Student: The target is a META domain-containing protein from Arthrobacter, with this sequence: MRTRFTFLALALLLGAAACAADPGGSGSPASPDDSGSGGPSPSSSAAGSAAGTWGNPENTREPSLELHEDGRLTGTDGCNRLMGQWALEEGKVIFKEVAMTMMACPDVDQWLASAVSAVPAADTLLVYDGAGNEIGTLTR

The binder is a nanobody, numbered sequentially rather than by an antibody scheme, and it starts as: QVQLQESGGGLVQAGGSLRLSCAVSGITSSDYVMYWYRQAPGKQRELVAIISSDGSTNYADSAKGRFTISRDNTKNTVYLQMDNLKPEDTAVYYCNAFRDYDDYWGQGTQVTVSS

Co-folded model of the target and the binder:
């Protein structure tokens, strides 16, 4: 179990309190007992290189993902921008803390917005929702 | 308590066939993405086949055309039919159920293909 640091910060509150920013970074430290120190670097797995661009980001009306080597995720579901994190676990890409903008696009199938995990298979990324349905694919 | 129990492994000559079964209890297998993985001695565990909750299937290149994943929802069991087996298919084969960060593994069944 991660250690939770409760820092008593003397907060000088100045004015605008519009920040409900939790530092919701994963892993506040200490975390962890289970993946804490000695953190695993991403290593070669079944895909070897899940990092990179999936889909065609030049076509902003279609879904695409950029899986950055530092674990950041950016992209679009064809309507809204996506941002978050990813990790490779036993050959599965796991999407974490994904946030998106909130536009309405009635003519766009925003299936990528439901993504929870994916599996790289050759030059195709097979994408699954939280119920285990294959909801789409992206090519590179 | 969730259990995935593989069976059907064994020794077979090259060119032969085996059918692996993964009996699932404690969860409904059709609510999960079900995987077969394998691990040969000294190698990393690798994906073999996938069947999603909606029944879509996908295969690693090494398995395409020789292996077939299927599911029988009335028995809550996932199968891997392995045909035209080769010595390089020798490995421990694992069943895996994954959904929304639920990640369950079986204990594995040994497949040995002799030349």
């Amino acid at each position: 179990m991660r250690t939770r640091f409760t820092f008593l910060a003397l907060a000088l509150l100045l004015g605008a309190a519009a920040c409900a920013a939790d530092p919701g970074g994963s892993g506040s430290p200490a975390s962890p007992d289970d993946s804490g120190s000695g953190g695993p670097s991403p290593s070669s797995s079944a895909a070897g290189s899940a990092a990179g661009t999936w889909g065609n980001p030049e076509n902003t009306r279609e879904p695409s993902l950029e899986l950055h080597e530092d674990g950041r995720l950016t992209g679009t579901d064809g309507c809204n921008r996506l941002m978050g994190q990813w990790a490779l676990e036993e050959g599965k890409v796991i999407f974490k803390e994904v946030a998106m903008t909130m536009m309405a696009c009635p003519d766009v199938d925003q299936w990528l917005a439901s993504a929870v995990s994916a599996v790289p298979a050759a030059d195709t990324l097979l994408v699954y929702d939280g119920a285990g349905n294959e909801i789409g694919t992206l090519t590179r | 308590q969730v259990q995935l129990q593989e069976s059907g492994g064994g020794l077979v000559q090259a060119g032969g066939s085996l059918r692996l079964s993964c009996a699932v209890s404690g969860i409904t297998s059709s609510d999960y993405v079900m995987y077969w993985y394998r691990q040969a001695p000294g190698k990393q565990r690798e994906l073999v086949a996938i069947i999603s909750s909606d029944g879509s299937t996908n295969y690693a290149d090494s398995a395409k055309g020789r292996f077939t994943i299927s599911r029988d929802n009335t028995k809550n069991t996932v199968y891997l039919q392995m045909d035209n087996l080769k010595p390089e298919d020798t490995a421990v084969y694992y069943c895996n159920a994954f959904r929304d960060y639920d990640d369950y593994w079986g204990q594995g069944t040994q497949v040995t293909v002799s030349s």

Where does it sit?

Tutor: On strands carrying target K92, I94, V119, L126 and Y128, and on loops at target E90 and G130 to E134. All three CDRs take part, while binder framework residues Y37, R45 and W105 meet target E90. The structures, and every verdict on whether a change helps or harms binding, are computed rather than measured.

Student: Does Y35W with D103V weaken or strengthen binding?

Tutor: It weakens predicted binding greatly. Binder Y35 in CDR1 rests against target K92 and V119, while binder D103 in CDR3 only grazes that lysine. The candidate has no reliable pose. The larger ring may crowd the strands, but losing a negative charge near the lysine could also matter.

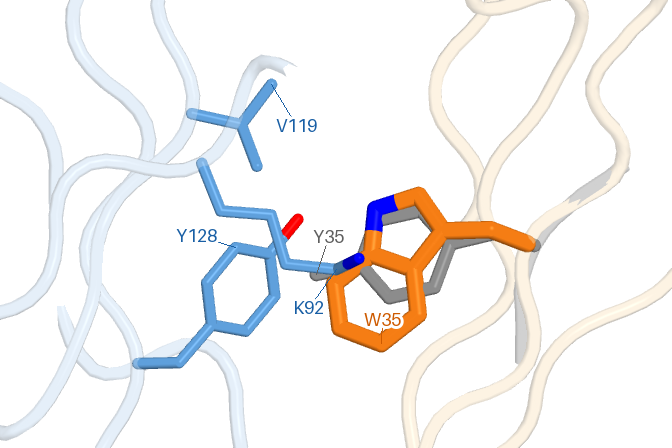
Y35W overlaid on the earlier pose near target K92, V119 and Y128, with the old side chain gray, the new one orange and target residues blue. Here and below, any dashes link polar atoms that lie close in one sampled model; the description keeps to bonds found in a majority of the models.

Student: What is your best estimate for Y35L with I50W?

Tutor: Much weaker binding, by this estimate. Binder Y35 and CDR2's I50 both lean on target V119, and the candidate cannot be placed with confidence. Shrinking one while enlarging the other plausibly spoils their shared fit around that valine.

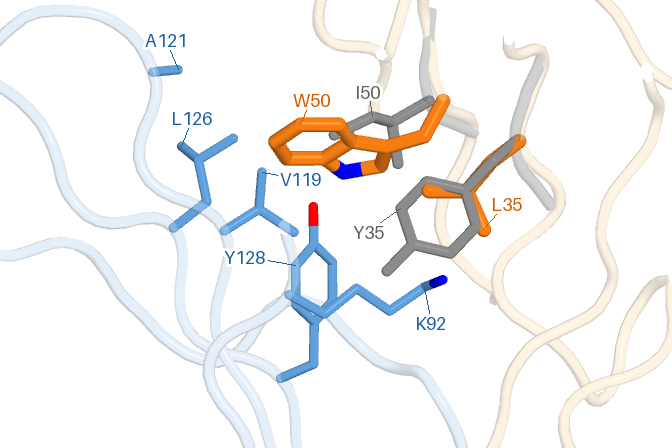
I50W and Y35L overlaid on the earlier pose, with target K92, V119, A121, L126 and Y128.

Student: Is binding lost with R99V?

Tutor: Yes, predicted binding declines sharply. Binder R99 in CDR3 only brushes target G130 and A131, yet with valine no dependable pose emerges. Those slight contacts don't explain so large a loss.

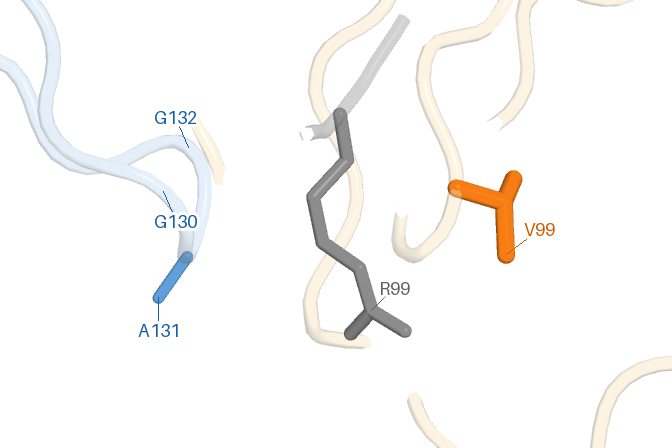
R99V overlaid on the earlier pose, with target G130, A131 and G132.

Student: How does binding shift, if at all, with I50Y?

Tutor: It shifts far downward in the prediction. Binder I50 meets target V119, one aliphatic side chain against another, and tyrosine leaves the placement uncertain. A long ring with a polar tip probably fits this hydrophobic spot poorly.

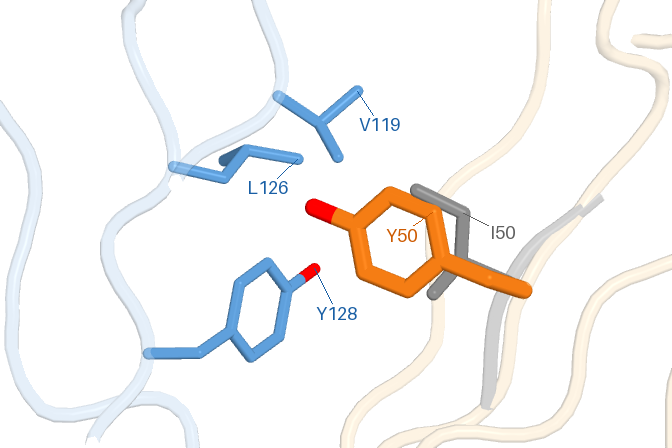
I50Y overlaid on the earlier pose, with target V119, L126 and Y128.

Student: Do D54G and N58H together weaken or strengthen binding?

Tutor: They strengthen it, as modelled, and this candidate becomes the current lead. In CDR2, binder N58 touches target L126 and hydrogen-bonds to target E134; histidine lays its ring against target A121 as well as L126. Binder position 54 stays peripheral, but neighbouring S53 gains hydrogen bonds to target N133, perhaps because glycine lets the turn adjust. Binder Y37 also gains packing against target E90, while binder D100 loses it at target G130. Neither change can be credited alone.

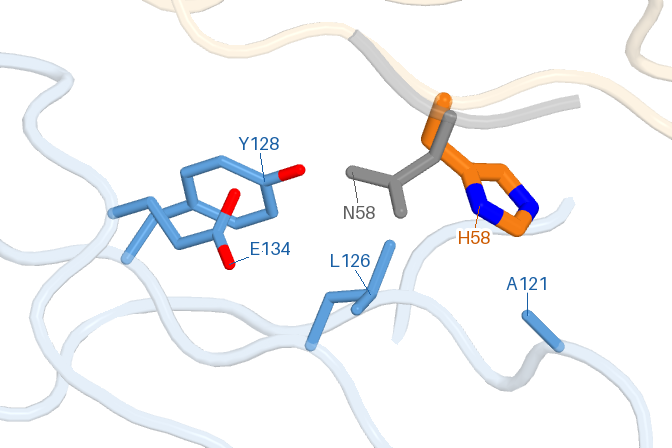
N58H with target A121, L126, Y128 and E134.

Student: Would you estimate that S56Y strengthens, weakens or preserves binding?

Tutor: Weakens it severely, by this estimate. In the current lead, S56 hydrogen-bonds to target E134; with tyrosine there is no trustworthy pose. The hydroxyl survives, but probably reaches too far to keep that bond.

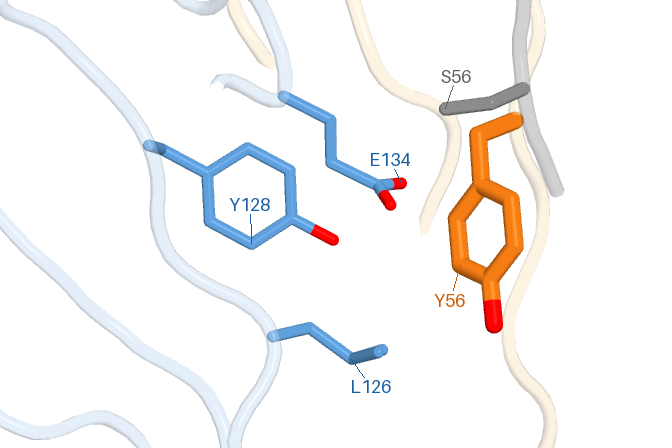
S56Y with target L126, Y128 and E134.

Student: Is binding lost with S53R and S56D?

Tutor: Yes, computed binding falls steeply. Binder S53 hydrogen-bonds along the backbone of target A131, G132 and N133, and to the N133 side chain. Arginine keeps only the A131 bond and the packing against G132. At binder position 56, aspartate replaces a hydrogen bond to target E134 with a nearby like charge. Both effects likely hurt, despite new hydrogen bonds from binder S52 and D100.

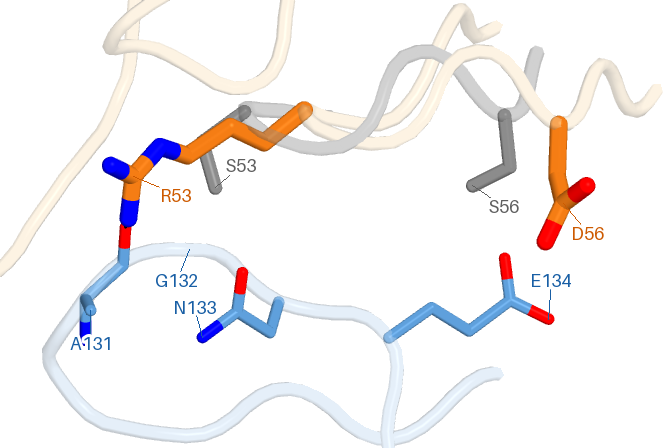
S53R and S56D with target A131, G132, N133 and E134.

Student: Can you tell me how binding shifts with I50W and R99M?

Tutor: It is predicted to drop a long way. In the current lead, I50 sits against target V119 and R99 against target A131. The candidate finds no convincing pose, echoing the earlier trouble at both positions.

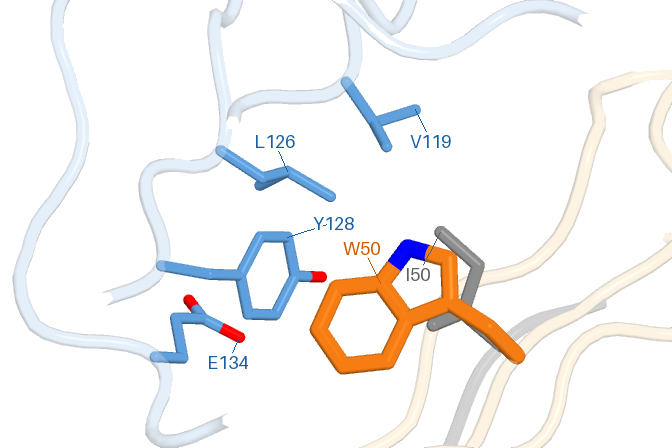
I50W overlaid on the earlier pose, with target V119, L126, Y128 and E134.

Student: Does I50T with D103W weaken or strengthen binding?

Tutor: It weakens modelled binding greatly, leaving the pose unresolved. Threonine offers target V119 less hydrophobic surface than isoleucine does. Binder D103, whose backbone hydrogen-bonds to target R2 in the current lead, becomes bulky and uncharged. Either change could be responsible.

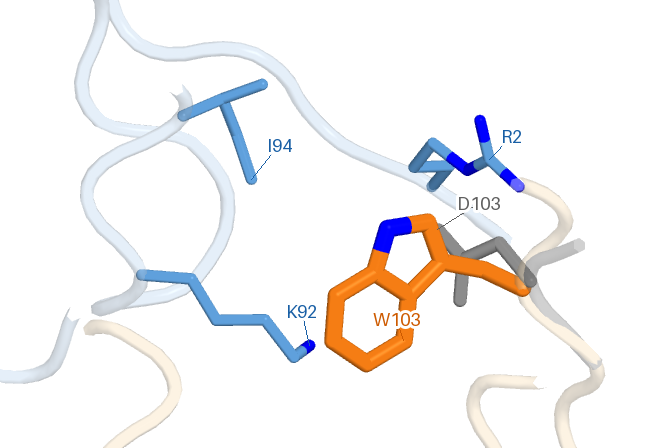
D103W overlaid on the earlier pose, with target R2, K92 and I94.

Student: What would you estimate for Y35Q with I50D?

Tutor: Far weaker predicted binding, with no reliable placement. Glutamine removes the ring lying against target K92, and aspartate would put a charge beside target V119. Burying a charge against a hydrophobic residue is usually costly, which may contribute.

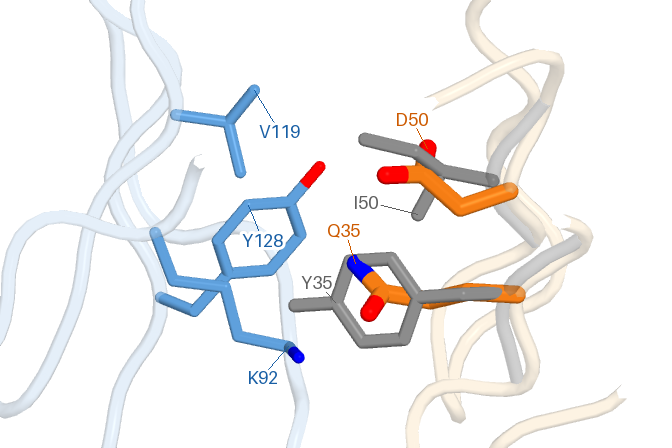
I50D and Y35Q overlaid on the earlier pose, with target K92, V119 and Y128.

Student: Is binding lost with D100G?

Tutor: Yes, predicted binding declines. Either residue only skims target V116 and G130, but the pose moves, and packing is lost between binder Y37 and target E90, and between binder S52 and target Y128. Glycine may alter how CDR3 seats the binder.

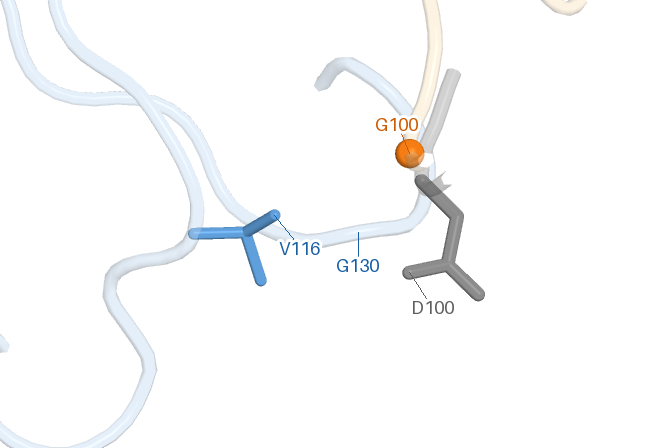
D100G with target V116 and G130.

Student: Which way, if any, does S52T shift binding?

Tutor: Sharply downward, as computed. Binder S52 in CDR2 nestles against target Y128, and the candidate has no credible pose. Threonine adds just a methyl group, which suggests there is very little room here.

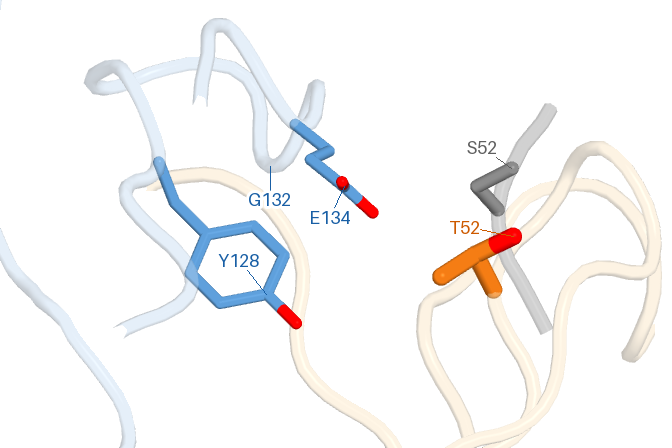
S52T with target Y128, G132 and E134.

Student: Do S52D and D100Y weaken or strengthen binding?

Tutor: They weaken expected binding heavily, and the placement becomes uncertain. Aspartate would bring a charge against target Y128, near acidic E134, while tyrosine adds bulk where binder D100 hardly reaches target V116 and G130. Their effects can't be separated.

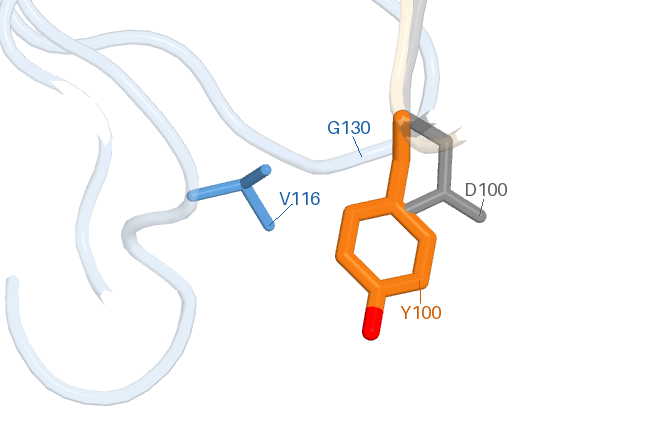
D100Y overlaid on the earlier pose, with target V116 and G130.

Student: Could you estimate the effect of Y35R with R99S?

Tutor: It weakens binding greatly, by this estimate, with no dependable pose. Arginine would set a positive charge where binder Y35 lies against target K92, inviting repulsion. Serine may also be too short to replace binder R99 against target A131.

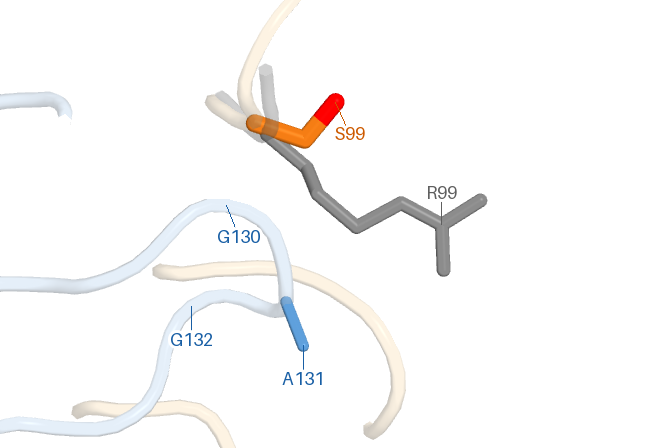
R99S overlaid on the earlier pose, with target G130, A131 and G132.

Student: Is binding lost when V33I accompanies D100G?

Tutor: No, the prediction is a gain, and both changes enter the current lead. In CDR1, binder I33 contacts target Y128 and G132 just as valine does, while binder G100 only grazes target G130. Since D100G alone does worse, V33I appears to make the difference, perhaps by filling the same space more snugly.

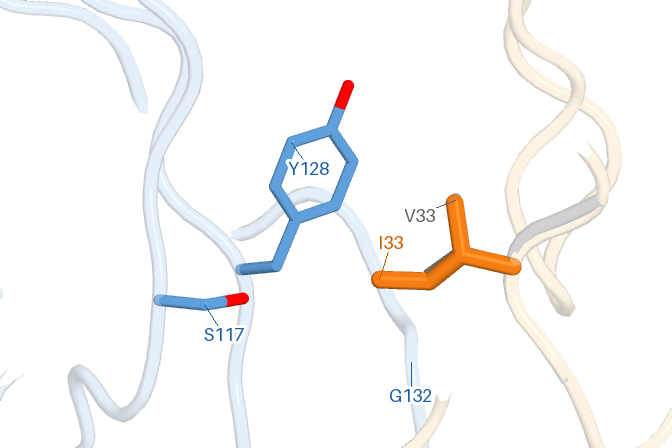
V33I with target S117, Y128 and G132, the old binder overlaid on the new pose.

Student: How does binding shift, if at all, with M34V?

Tutor: It shifts upward in the prediction, so the current lead takes on V34. Neither residue at this CDR1 position keeps steady contact with the target, so the effect is presumably indirect. The pose moves: binder D31 now meets target A131, binder Y101 meets target I94, and binder G100 forms a backbone hydrogen bond with target G130. In exchange, binder H58 loses its contacts with target E134, and binder R99 its packing against target A131.

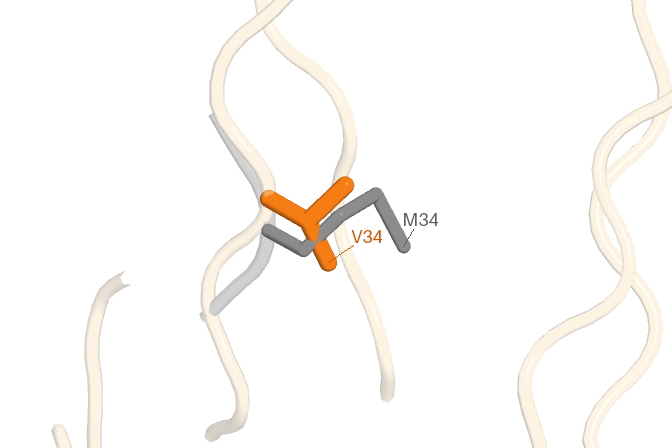
M34V, with no target residue close enough to be drawn.

Student: Does Y32L with I33N weaken or strengthen binding?

Tutor: It weakens predicted binding drastically, and no pose can be trusted. Binder Y32 only brushes target A131 and G132, whereas binder I33 presses against target Y128 and G132. Polar asparagine may suit that contact poorly, though losing the tyrosine could also disturb CDR1.

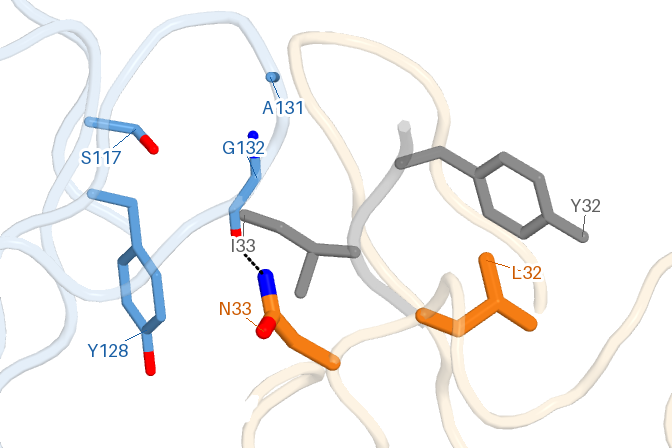
I33N and Y32L with target S117, Y128, A131 and G132.

Student: Which design comes out best overall?

Tutor: The one carrying V33I, M34V, D54G, N58H and D100G. It is predicted to bind far better than the start, with a confidently modelled interface. Its sequence is: QVQLQESGGGLVQAGGSLRLSCAVSGITSSDYIVYWYRQAPGKQRELVAIISSGGSTHYADSAKGRFTISRDNTKNTVYLQMDNLKPEDTAVYYCNAFRGYDDYWGQGTQVTVSS

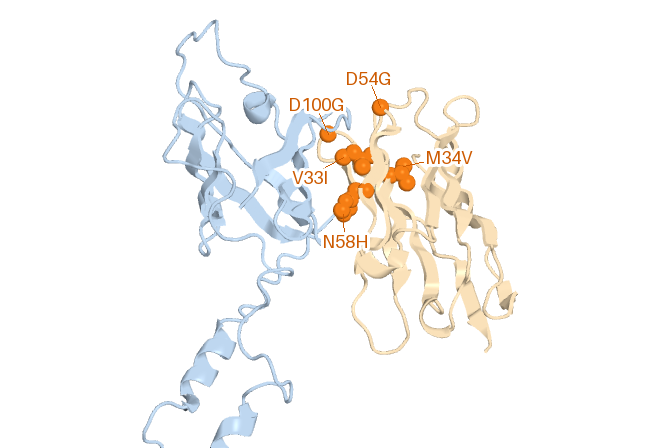
The final complex, with the target pale blue, the binder pale orange and side chains that differ from the start as orange spheres.

Student: So what does this target want from a binder?

Tutor: The predictions favor closely fitted hydrophobic and aromatic side chains over the strands: binder I33 on target Y128, binder Y35 and I50 around target V119, and binder H58 on target A121 and L126. They favor small serines in CDR2, with S52 against target Y128, S53 bonding to target A131 through N133, and S56 bonding to target E134.

In CDR3, aromatic F98 and Y101 cover target I94, while polar N96 and acidic D103 engage target K92; framework Y37 and W105 hold target E90. None of these is changed on its own, so their importance is inferred from the structure.

The predictions also favor valine at binder position 34 and keeping binder R99, though neither is a main contact. They argue against big rings at binder positions 50 and 56, and even an extra methyl at 52. Less certainly, because those changes come in pairs, they disfavor replacing binder Y35 or S53, putting polar residues at binder positions 33 or 50, and placing like charges beside target K92 or E134.